# Tuning a nanobody against fruit fly nucleotidase cN-IIIB

The target is the Drosophila cytosolic 5′-nucleotidase cN-IIIB (UniProt Q9W197). The site is a short strand with its neighboring loops and helices.

Target sequence: RLRLQDIPALTQDHCRMRDPAEVERIINEFVIGGPERMQIVSDFDYTITKQRTEDGGAVPSSFGIFNACQSLPENFKAETDKLYHKYRPIEIDPHMPIAEKVQYMIEWWTKSGELTSGFPFDQSEIDQIASKYTHALRDRTHEFFADLQRLGIPTLVFSAGLGNSVVSVLRQANVLHPNVKVVSNFLQFRDGLLDGFQQPMIHTFNKNETVLNETSEYYDLVHTRDHIIVMGDSIGDADMASGVPASSHIMKIGFLFDHVEANMKKYMDTFDIVLVDDQTMDVPRTLLSLIEKQHKLNLE

Starting nanobody: EVQLVESGGGLVQPGGSLRLSCAASGFTISSNYYIGWVRRAPGKGEELVAYIYPSGGSTYYADSVKGRFTISADISKNTAYLQMNSLRVEDTAVYYCARGSPSHYYSWGFDYWGQGTLVTVSS

Folding the sequences together gives this model.
Amino acid sequence: RLRLQDIPALTQDHCRMRDPAEVERIINEFVIGGPERMQIVSDFDYTITKQRTEDGGAVPSSFGIFNACQSLPENFKAETDKLYHKYRPIEIDPHMPIAEKVQYMIEWWTKSGELTSGFPFDQSEIDQIASKYTHALRDRTHEFFADLQRLGIPTLVFSAGLGNSVVSVLRQANVLHPNVKVVSNFLQFRDGLLDGFQQPMIHTFNKNETVLNETSEYYDLVHTRDHIIVMGDSIGDADMASGVPASSHIMKIGFLFDHVEANMKKYMDTFDIVLVDDQTMDVPRTLLSLIEKQHKLNLE
Amino acid sequence: EVQLVESGGGLVQPGGSLRLSCAASGFTISSNYYIGWVRRAPGKGEELVAYIYPSGGSTYYADSVKGRFTISADISKNTAYLQMNSLRVEDTAVYYCARGSPSHYYSWGFDYWGQGTLVTVSS
């Protein structure tokens, strides 16, 4: 039986927990179950990618990569910026009911789809721009995804951004192994022209199990894996694995970078582990190592 | 319909070489697919040997075959290849070609499989 004080990565000052005893309990449940009961659900933007590069530079979002493509219409960026300015304040409004916000998110994505329609587009341009950011993944992301593949752990990258960018970055970084699946908003084409996004649209408030196909082989596979690690950088990411059986054990890891003092309480109330200003995969990797090593020892 | 047809299997002595081919039809391998080779030895489970993303050339090899096997793709022929050098008795297996997509979350790993080609390495 593992004790938190014996796990150095989890005792560092930047690693915060509202309930350390609950974290310890979940880790020990994961160890009992082993890798065969594990699954990973992770956001992409600023969860797998860094918040900032070592030189302080910005890391673009998955939509930011698309918006940098030169073959887009001349006013495309200005028009998408107008939509962002209109809808982003609604998205983050702490007082508006979620049911009302959903209507605005549908409006936003519908209008974004209309802007992203009716012109030819070479998807290889996304690859050209994405190649510049394969080095902007969290430190030890290569090792983390290699461990997941070796252990046969299903990994869902769940993103309300642009899936074409997510796939391009992960593939070019050599981490997009067959155990990794991307659920996101993908470009739609009709007769060689852009035709908005494939359905259903994924937005902030439906980024959960409701968008998954219940009859899929993947859905069936992950339903037998009731030990889940969820990774995100925003409060909304904590619910990505909602809809698993109530008996499931879920470890929620939150990456906190901006406005740390103002956001600490909300993150601590939401995530089981809060990692402050951590640009690495070291804590998730430590969990995988414990699960593998200690599970093997228990089978002896 | 999607089809994958393997060829190039056979009997070879240890230290020899074989080249497996996987001819694809019903889709274009240059799209956002990965093509893999999975082997199944008698009485053993499946082992992912290698995969390639033909559109970008990204590859993976199992530790058991690194340095001996090379996966490649010829987009103009819609075909993937596995060059197997320095073959060993433990490489004896049925080798399956398989396809998958990172955006097709409704299938695990690979969604279409060939029927397999037998490789026997025997002294």
């Amino acid at each position: 039986r593992l004790r938190l004080q014996d796990i150095p990565a989890l005792t560092q000052d930047h690693c915060r927990m509202r309930d350390p005893a609950e974290v310890e309990r979940i880790i020990n449940e994961f160890v009992i179950g082993g890798p065969e009961r594990m699954q990973i659900v992770s956001d992409f933007d600023y969860t797998i990618t860094k918040q900032r590069t070592e030189d302080g530079g910005a890391v673009p979002s998955s939509f930011g990569i698309f918006n940098a493509c030169q073959s887009l219409p001349e006013n495309f960026k200005a028009e998408t910026d107008k939509l962002y300015h209109k809808y982003r304040p609604i998205e983050i409004d702490p007082h508006m009911p979620i049911a009302e916000k959903v209507q605005y998110m549908i409006e936003w994505w519908t209008k974004s789809g209309e802007l992203t329609s009716g012109f030819p587009f070479d998807q290889s341009e996304i690859d050209q721009i994405a190649s510049k950011y394969t080095h902007a993944l969290r430190d030890r992301t290569h090792e983390f995804f290699a461990d997941l593949q070796r252990l046969g752990i299903p990994t869902l990258v769940f993103s309300a951004g642009l899936g074409n960018s997510v796939v391009s970055v992960l593939r070019q970084a050599n981490v997009l192994h067959p155990n990794v699946k991307v659920v996101s908003n993908f470009l739609q084409f009709r007769d060689g022209l852009l035709d908005g996004f494939q359905q259903p649209m994924i937005h902030t408030f439906n980024k959960n199990e409701t968008v998954l196909n219940e009859t899929s082989e993947y859905y069936d596979l992950v339903h037998t894996r009731d030990h889940i690690i969820v990774m995100g950088d925003s409060i909304g990411d904590a619910d990505m694995a909602s809809g698993v059986p109530a008996s499931s054990h879920i470890m929620k890891i939150g990456f906190l970078f901006d406005h740390v003092e103002a956001n600490m309480k909300k993150y601590m109330d939401t995530f089981d582990i809060v990692l402050v200003d951590d640009q690495t995969m070291d804590v998730p990797r430590t969990l995988l190592s414990l699960i593998e090593k200690q599970h093997k020892l228990n089978l002896e | 319909e999607v089809q994958l047809v393997e060829s190039g299997g056979g009997l070879v002595q240890p230290g020899g070489s074989l080249r497996l081919s996987c001819a694809a039809s019903g889709f274009t391998i240059s799209s956002n697919y990965y093509i893999g080779w999975v082997r199944r030895a008698p009485g053993k489970g499946e082992e992912l040997v290698a995969y390639i993303y033909p559109s970008g050339g990204s590859t993976y090899y199992a530790d058991s075959v690194k340095g001996r096997f090379t996966i490649s793709a010829d987009i103009s022929k819609n075909t993937a290849y596995l060059q197997m050098n320095s073959l060993r008795v433990e490489d004896t297996a049925v080798y399956y070609c398989a396809r998958g997509s990172p955006s097709h979350y409704y299938s695990w790993g690979f969604d279409y499989w060939g029927q397999g080609t037998l490789v026997t390495v025997s002294s």

All structures and binding effects described here are computed, with none measured. Numbering runs sequentially along each chain rather than following an antibody scheme.

At the start, the binder's CDR2 loop lies against target R171, L176, H177 and P178. Its CDR3 loop follows the target strand at K181 to V183 and reaches toward L212 and L221.

## CDR3 along the strand

Binder Y105 rests on target K181, V183, L212 and N213, and hydrogen-bonds to the N213 backbone. What does Y105F do?

Predicted binding is probably reduced, so the starting sequence remains the working design. Phenylalanine touches target K181, V183 and T215 but lacks the hydroxyl for the hydrogen bond, which may be the cost.

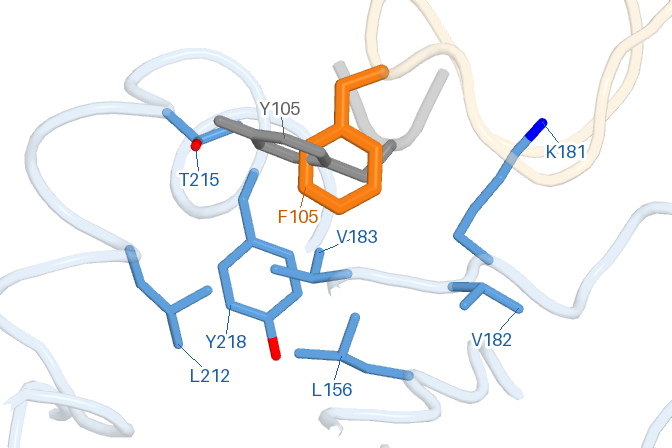
Y105F near target K181, V183, L212 and T215, with the old side chain gray, the new one orange and target residues blue. The close-ups each come from a single predicted structure, whose polar contacts are dashed; the text goes by what most predictions agree on, which may be fewer bonds.

The backbone of binder S101 hydrogen-bonds to target K181, while binder S103 touches target F186. How does S101Y+S103V fare?

It ranks far lower and is dropped. Both contacts survive, but binder P102 loses target V167. Added bulk may distort the loop, though this round cannot assign blame to either edit.

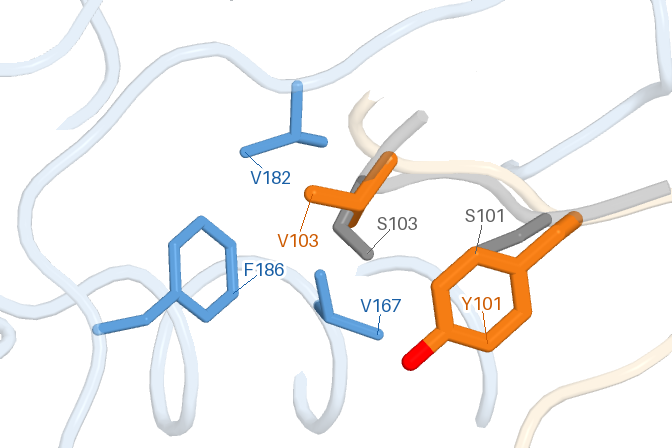
S101Y+S103V with target V167, V182 and F186.

## CDR2 and CDR3 across the site

Binder S58 hydrogen-bonds to the backbone of target R171, binder R99 has no lasting contact, and binder Y106 grazes target E217. What comes of S58N+R99K+Y106R?

Predicted binding is improved, and this becomes the working design. N58 keeps the backbone bond, leans on target R171 and adds a hydrogen bond to target N174. The other two positions gain no contacts, so the longer amide is a plausible but unproven cause.

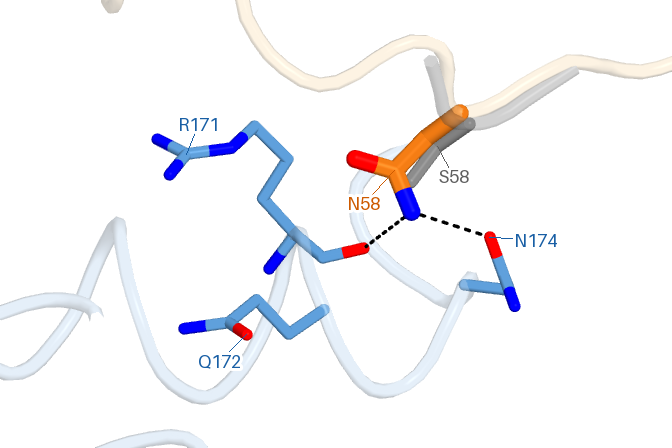
S58N with target R171, Q172 and N174.

Binder Y51 hydrogen-bonds to target H177 and covers P178, and binder W108 lies against target P154, N179, K181 and L221. Binder S103 meets target F186, while binder H104 has no steady partner. What about Y51T+S103V+H104W+W108Y?

Predicted binding is essentially unchanged, and the edits are not kept. T51 loses target H177, whereas W104 gains target K181, V183, L212 and a backbone bond to V182. V103 and Y108 keep their predecessors' partners, Y108 adding target T155. Gains and losses may cancel.

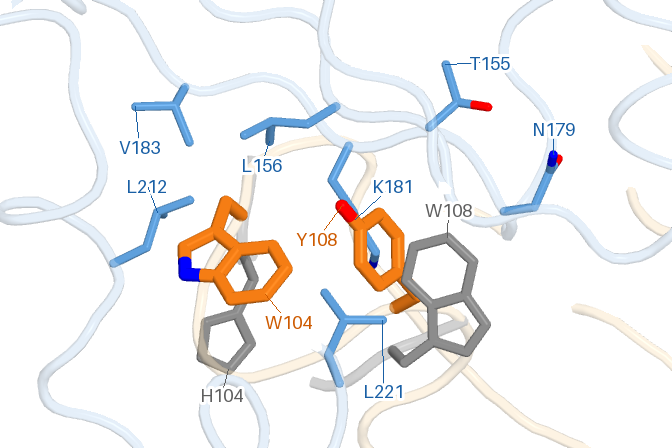
H104W+W108Y with target T155, N179, K181, V183, L212 and L221.

Neither S55 nor K99 of the binder steadily touches the target, and its S103 sits on target F186. Does S55E+K99R+S103V matter?

It ranks about level, so the working design stands. E55 and R99 make no lasting contact, and valine meets the same ring as serine. Binder Y34 gains a bond to the target P178 backbone, without evident benefit.

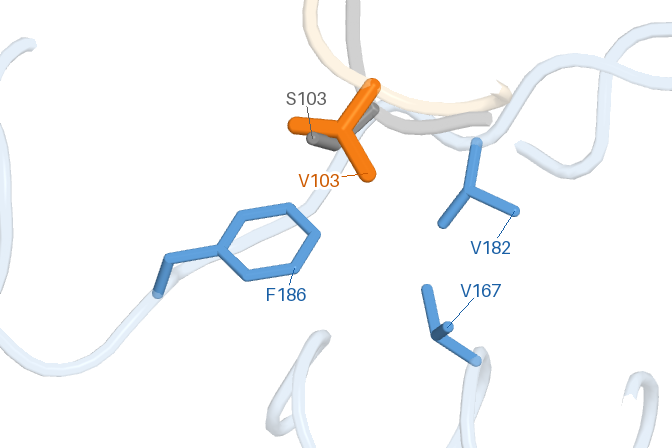
S103V with target V167, V182 and F186.

Binder N58 engages target R171 and N174, binder K99 has no regular partner, and the binder's S101 backbone bonds to target K181. Where does N58S+K99R+S101Y land?

It is expected to be a much weaker binder and is discarded. S58 holds target N174 but loses R171, while Y101 adds nothing to its backbone bond. Both large drops so far share S101Y, suggesting that a ring fits poorly there.

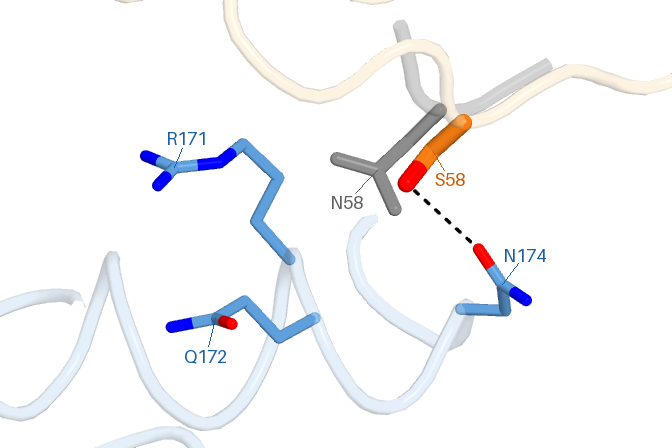
N58S with target R171, Q172 and N174.

Binder Y51 holds target H177 and P178, and binder P102 meets target L176 and the V182 backbone. Binder S107 brushes target K181, and binder W108 spans target P154, N179, K181 and L221. What follows from Y51H+P102M+S107R+W108L?

The variant ranks far lower and is set aside. It cannot be placed reliably on the target, so its contacts are unknown. Replacing several packing residues at once may remove too much support.

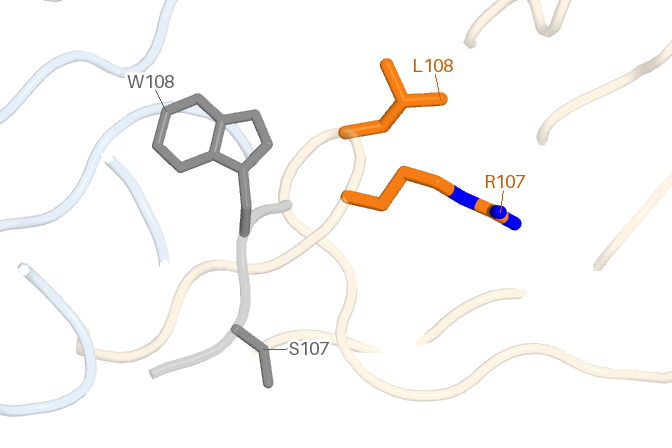
S107R+W108L, with the old binder overlaid on the new pose and no target residue near enough to draw.

Binder I29, G56, K99 and H104 lack steady contacts, while binder S103 touches target F186. How does I29F+G56S+K99R+S103V+H104N compare?

The set is predicted to boost binding and is carried forward. N104 makes a backbone hydrogen bond to target K181 as binder G109 loses one. S56 grazes target R171, V103 stays on F186, and F29 and R99 find no partner. Binder R106 gains target S216 and a backbone bond with E217. CDR3 may be better seated, but no single edit can claim the credit.

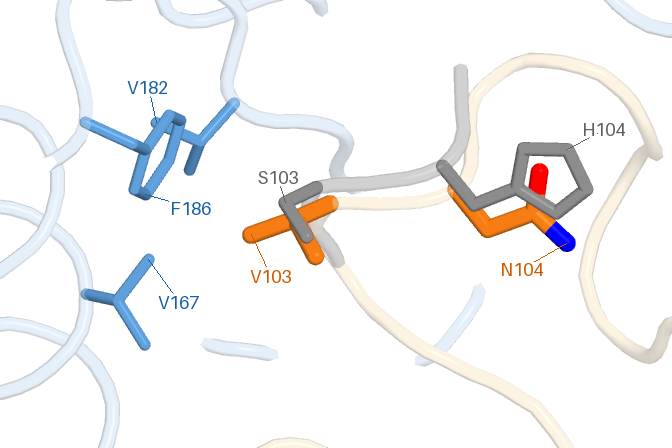
S103V+H104N with target V167, V182 and F186.

## The middle of CDR3

Binder Y105 now lies against target K181, V183, L212 and Y218. What happens with Y105W?

Predicted binding is about the same, and tyrosine stays. Tryptophan trades target L212 for T215, while binder R106 loses target S216 and rearranges its hold on E217. The larger ring seems merely to redistribute contacts.

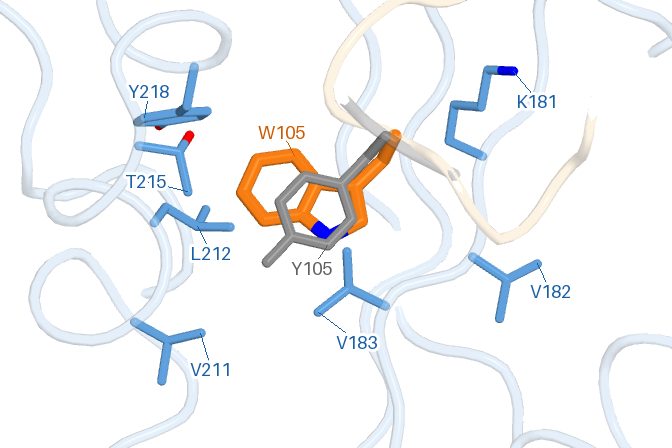
Y105W with target K181, V183, L212, T215 and Y218.

Binder N104 bonds through its backbone to target K181, beside Y105 on that same patch. Is N104H+Y105W any different?

The pair ranks alongside the working design and is not adopted. H104 loses the bond, and W105 covers target K181, V182, V183 and T215. Binder W108 picks up target T155 and L156, perhaps offsetting bonds lost at binder positions 104, 106 and 107.

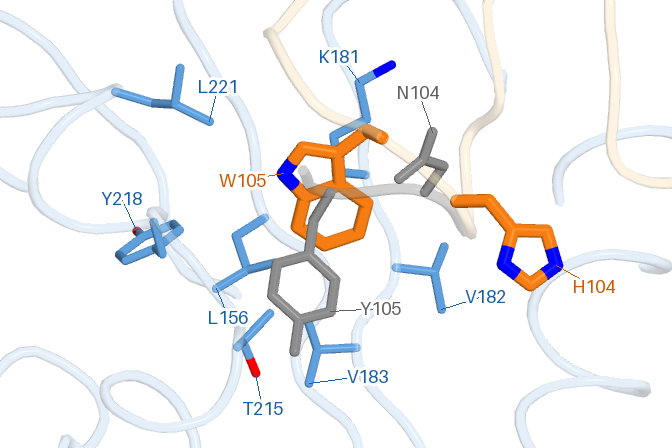
N104H+Y105W with target K181, V182, V183 and T215.

## The CDR2 flank and the CDR3 backbone

Binder Y60 only skims target Q149 and H177. What is the effect of Y60W?

It ranks slightly higher and joins the working design. Tryptophan both rests against target Q149 and hydrogen-bonds to it, probably because the broader indole spans the gap more fully.

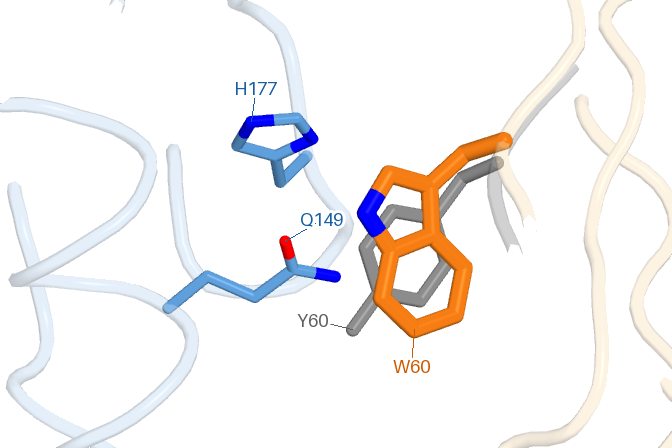
Y60W with target Q149 and H177.

Binder N58 leans on target R171 and bonds to N174, while the binder's N104 backbone bonds to target K181. How does N58D+N104H do?

It is predicted to destabilize the complex, so both asparagines stay. D58 forms a salt bridge with target R171 but gives up N174, and H104 scarcely reaches target K181. The lost bonds may outweigh the new charge pair.

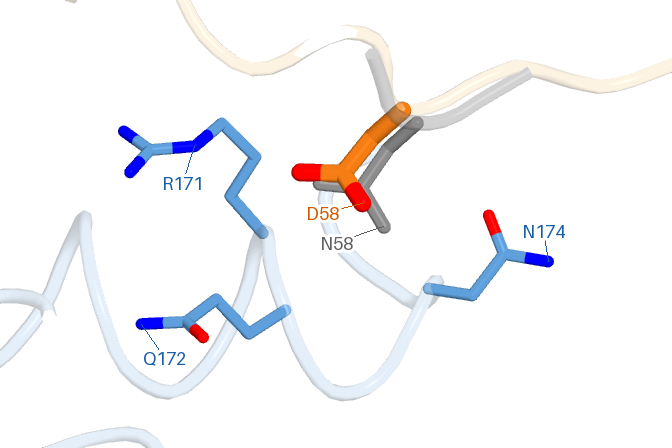
N58D with target R171, Q172 and N174.

Binder W60 holds target Q149, and the backbones of binder N104 and S107 bond to target K181. What does W60Y+N104H+S107D bring?

Predicted binding is reduced, and the edits are dropped. Y60 still touches target Q149, H104 has no steady partner, and D107 meets target L221. Each position loses its hydrogen bond, which together could explain the decline.

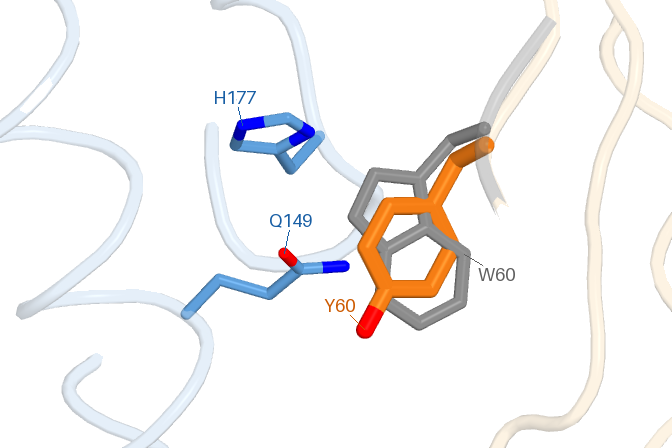
W60Y with target Q149 and H177.

Binder S101 contacts target K181 through its backbone. What does S101W do alone?

It is predicted to diminish binding, so serine remains. The backbone bond persists, but binder N58 loses target R171 and N174. As with the tyrosine variants, bulk here may shift how the binder sits.

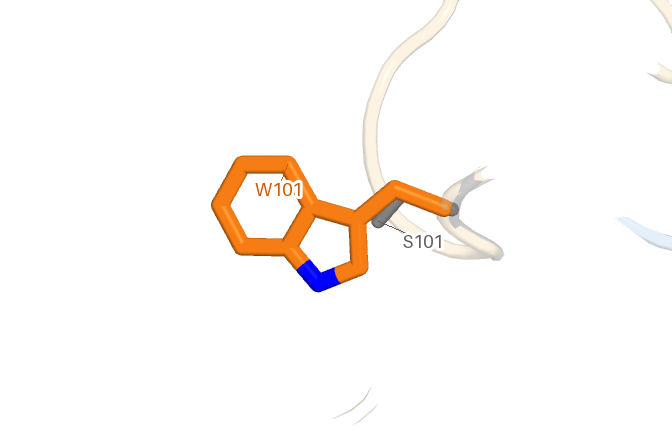
S101W, with no target residue near enough to draw.

Binder N58 rests on target R171 and hydrogen-bonds to N174. How does N58E fare?

Predicted binding is effectively unchanged, and asparagine is retained. Glutamate forms a salt bridge with target R171 and touches Q172 but loses N174, apparently an even trade.

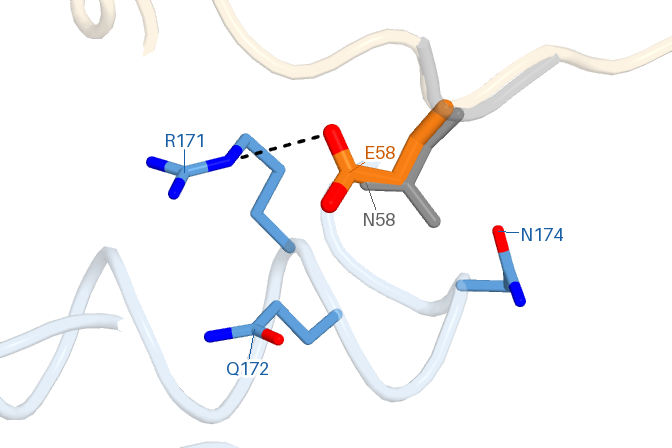
N58E with target R171, Q172 and N174.

## The whole interface

The best design is the one reached with Y60W. It carries I29F+G56S+S58N+Y60W+S103V+H104N+Y106R, has a confidently modelled interface, and is expected to be a much stronger binder than the start.

Final sequence: EVQLVESGGGLVQPGGSLRLSCAASGFTFSSNYYIGWVRRAPGKGEELVAYIYPSSGNTWYADSVKGRFTISADISKNTAYLQMNSLRVEDTAVYYCARGSPVNYRSWGFDYWGQGTLVTVSS

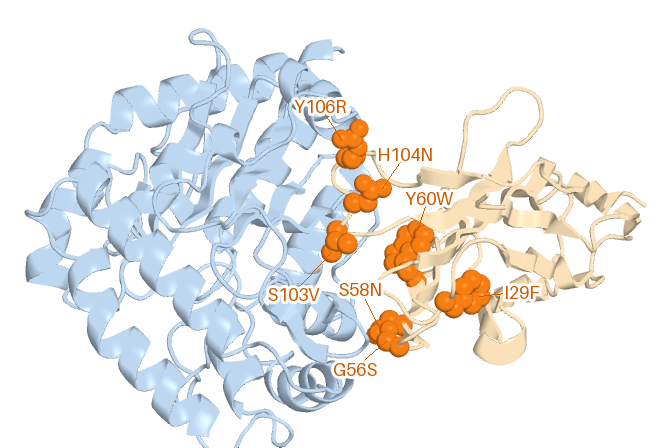
The final complex, with the target pale blue, the binder pale orange and side chains that differ from the start as orange spheres.

The predictions favor a CDR3 whose backbone bonds to target K181, V182 and E217. That goes with a small serine at binder position 101, proline at 102 and, less certainly, asparagine at 104. Tyrosine or tryptophan suits binder position 105, over target V183, and an aromatic ring at 108 covers target P154 and L221.

In CDR2, the favored design keeps Y51 and Y53 against target L176 to P178. Asparagine or glutamate at binder position 58 suits target R171, and tryptophan at 60 offers a slight predicted gain at target Q149.

The predictions argue against large rings at binder position 101, probably against phenylalanine at 105, and against replacing Y51, P102, S107 and W108 together. Aspartate at 58 or 107 is also suspect, though each appears only alongside other edits.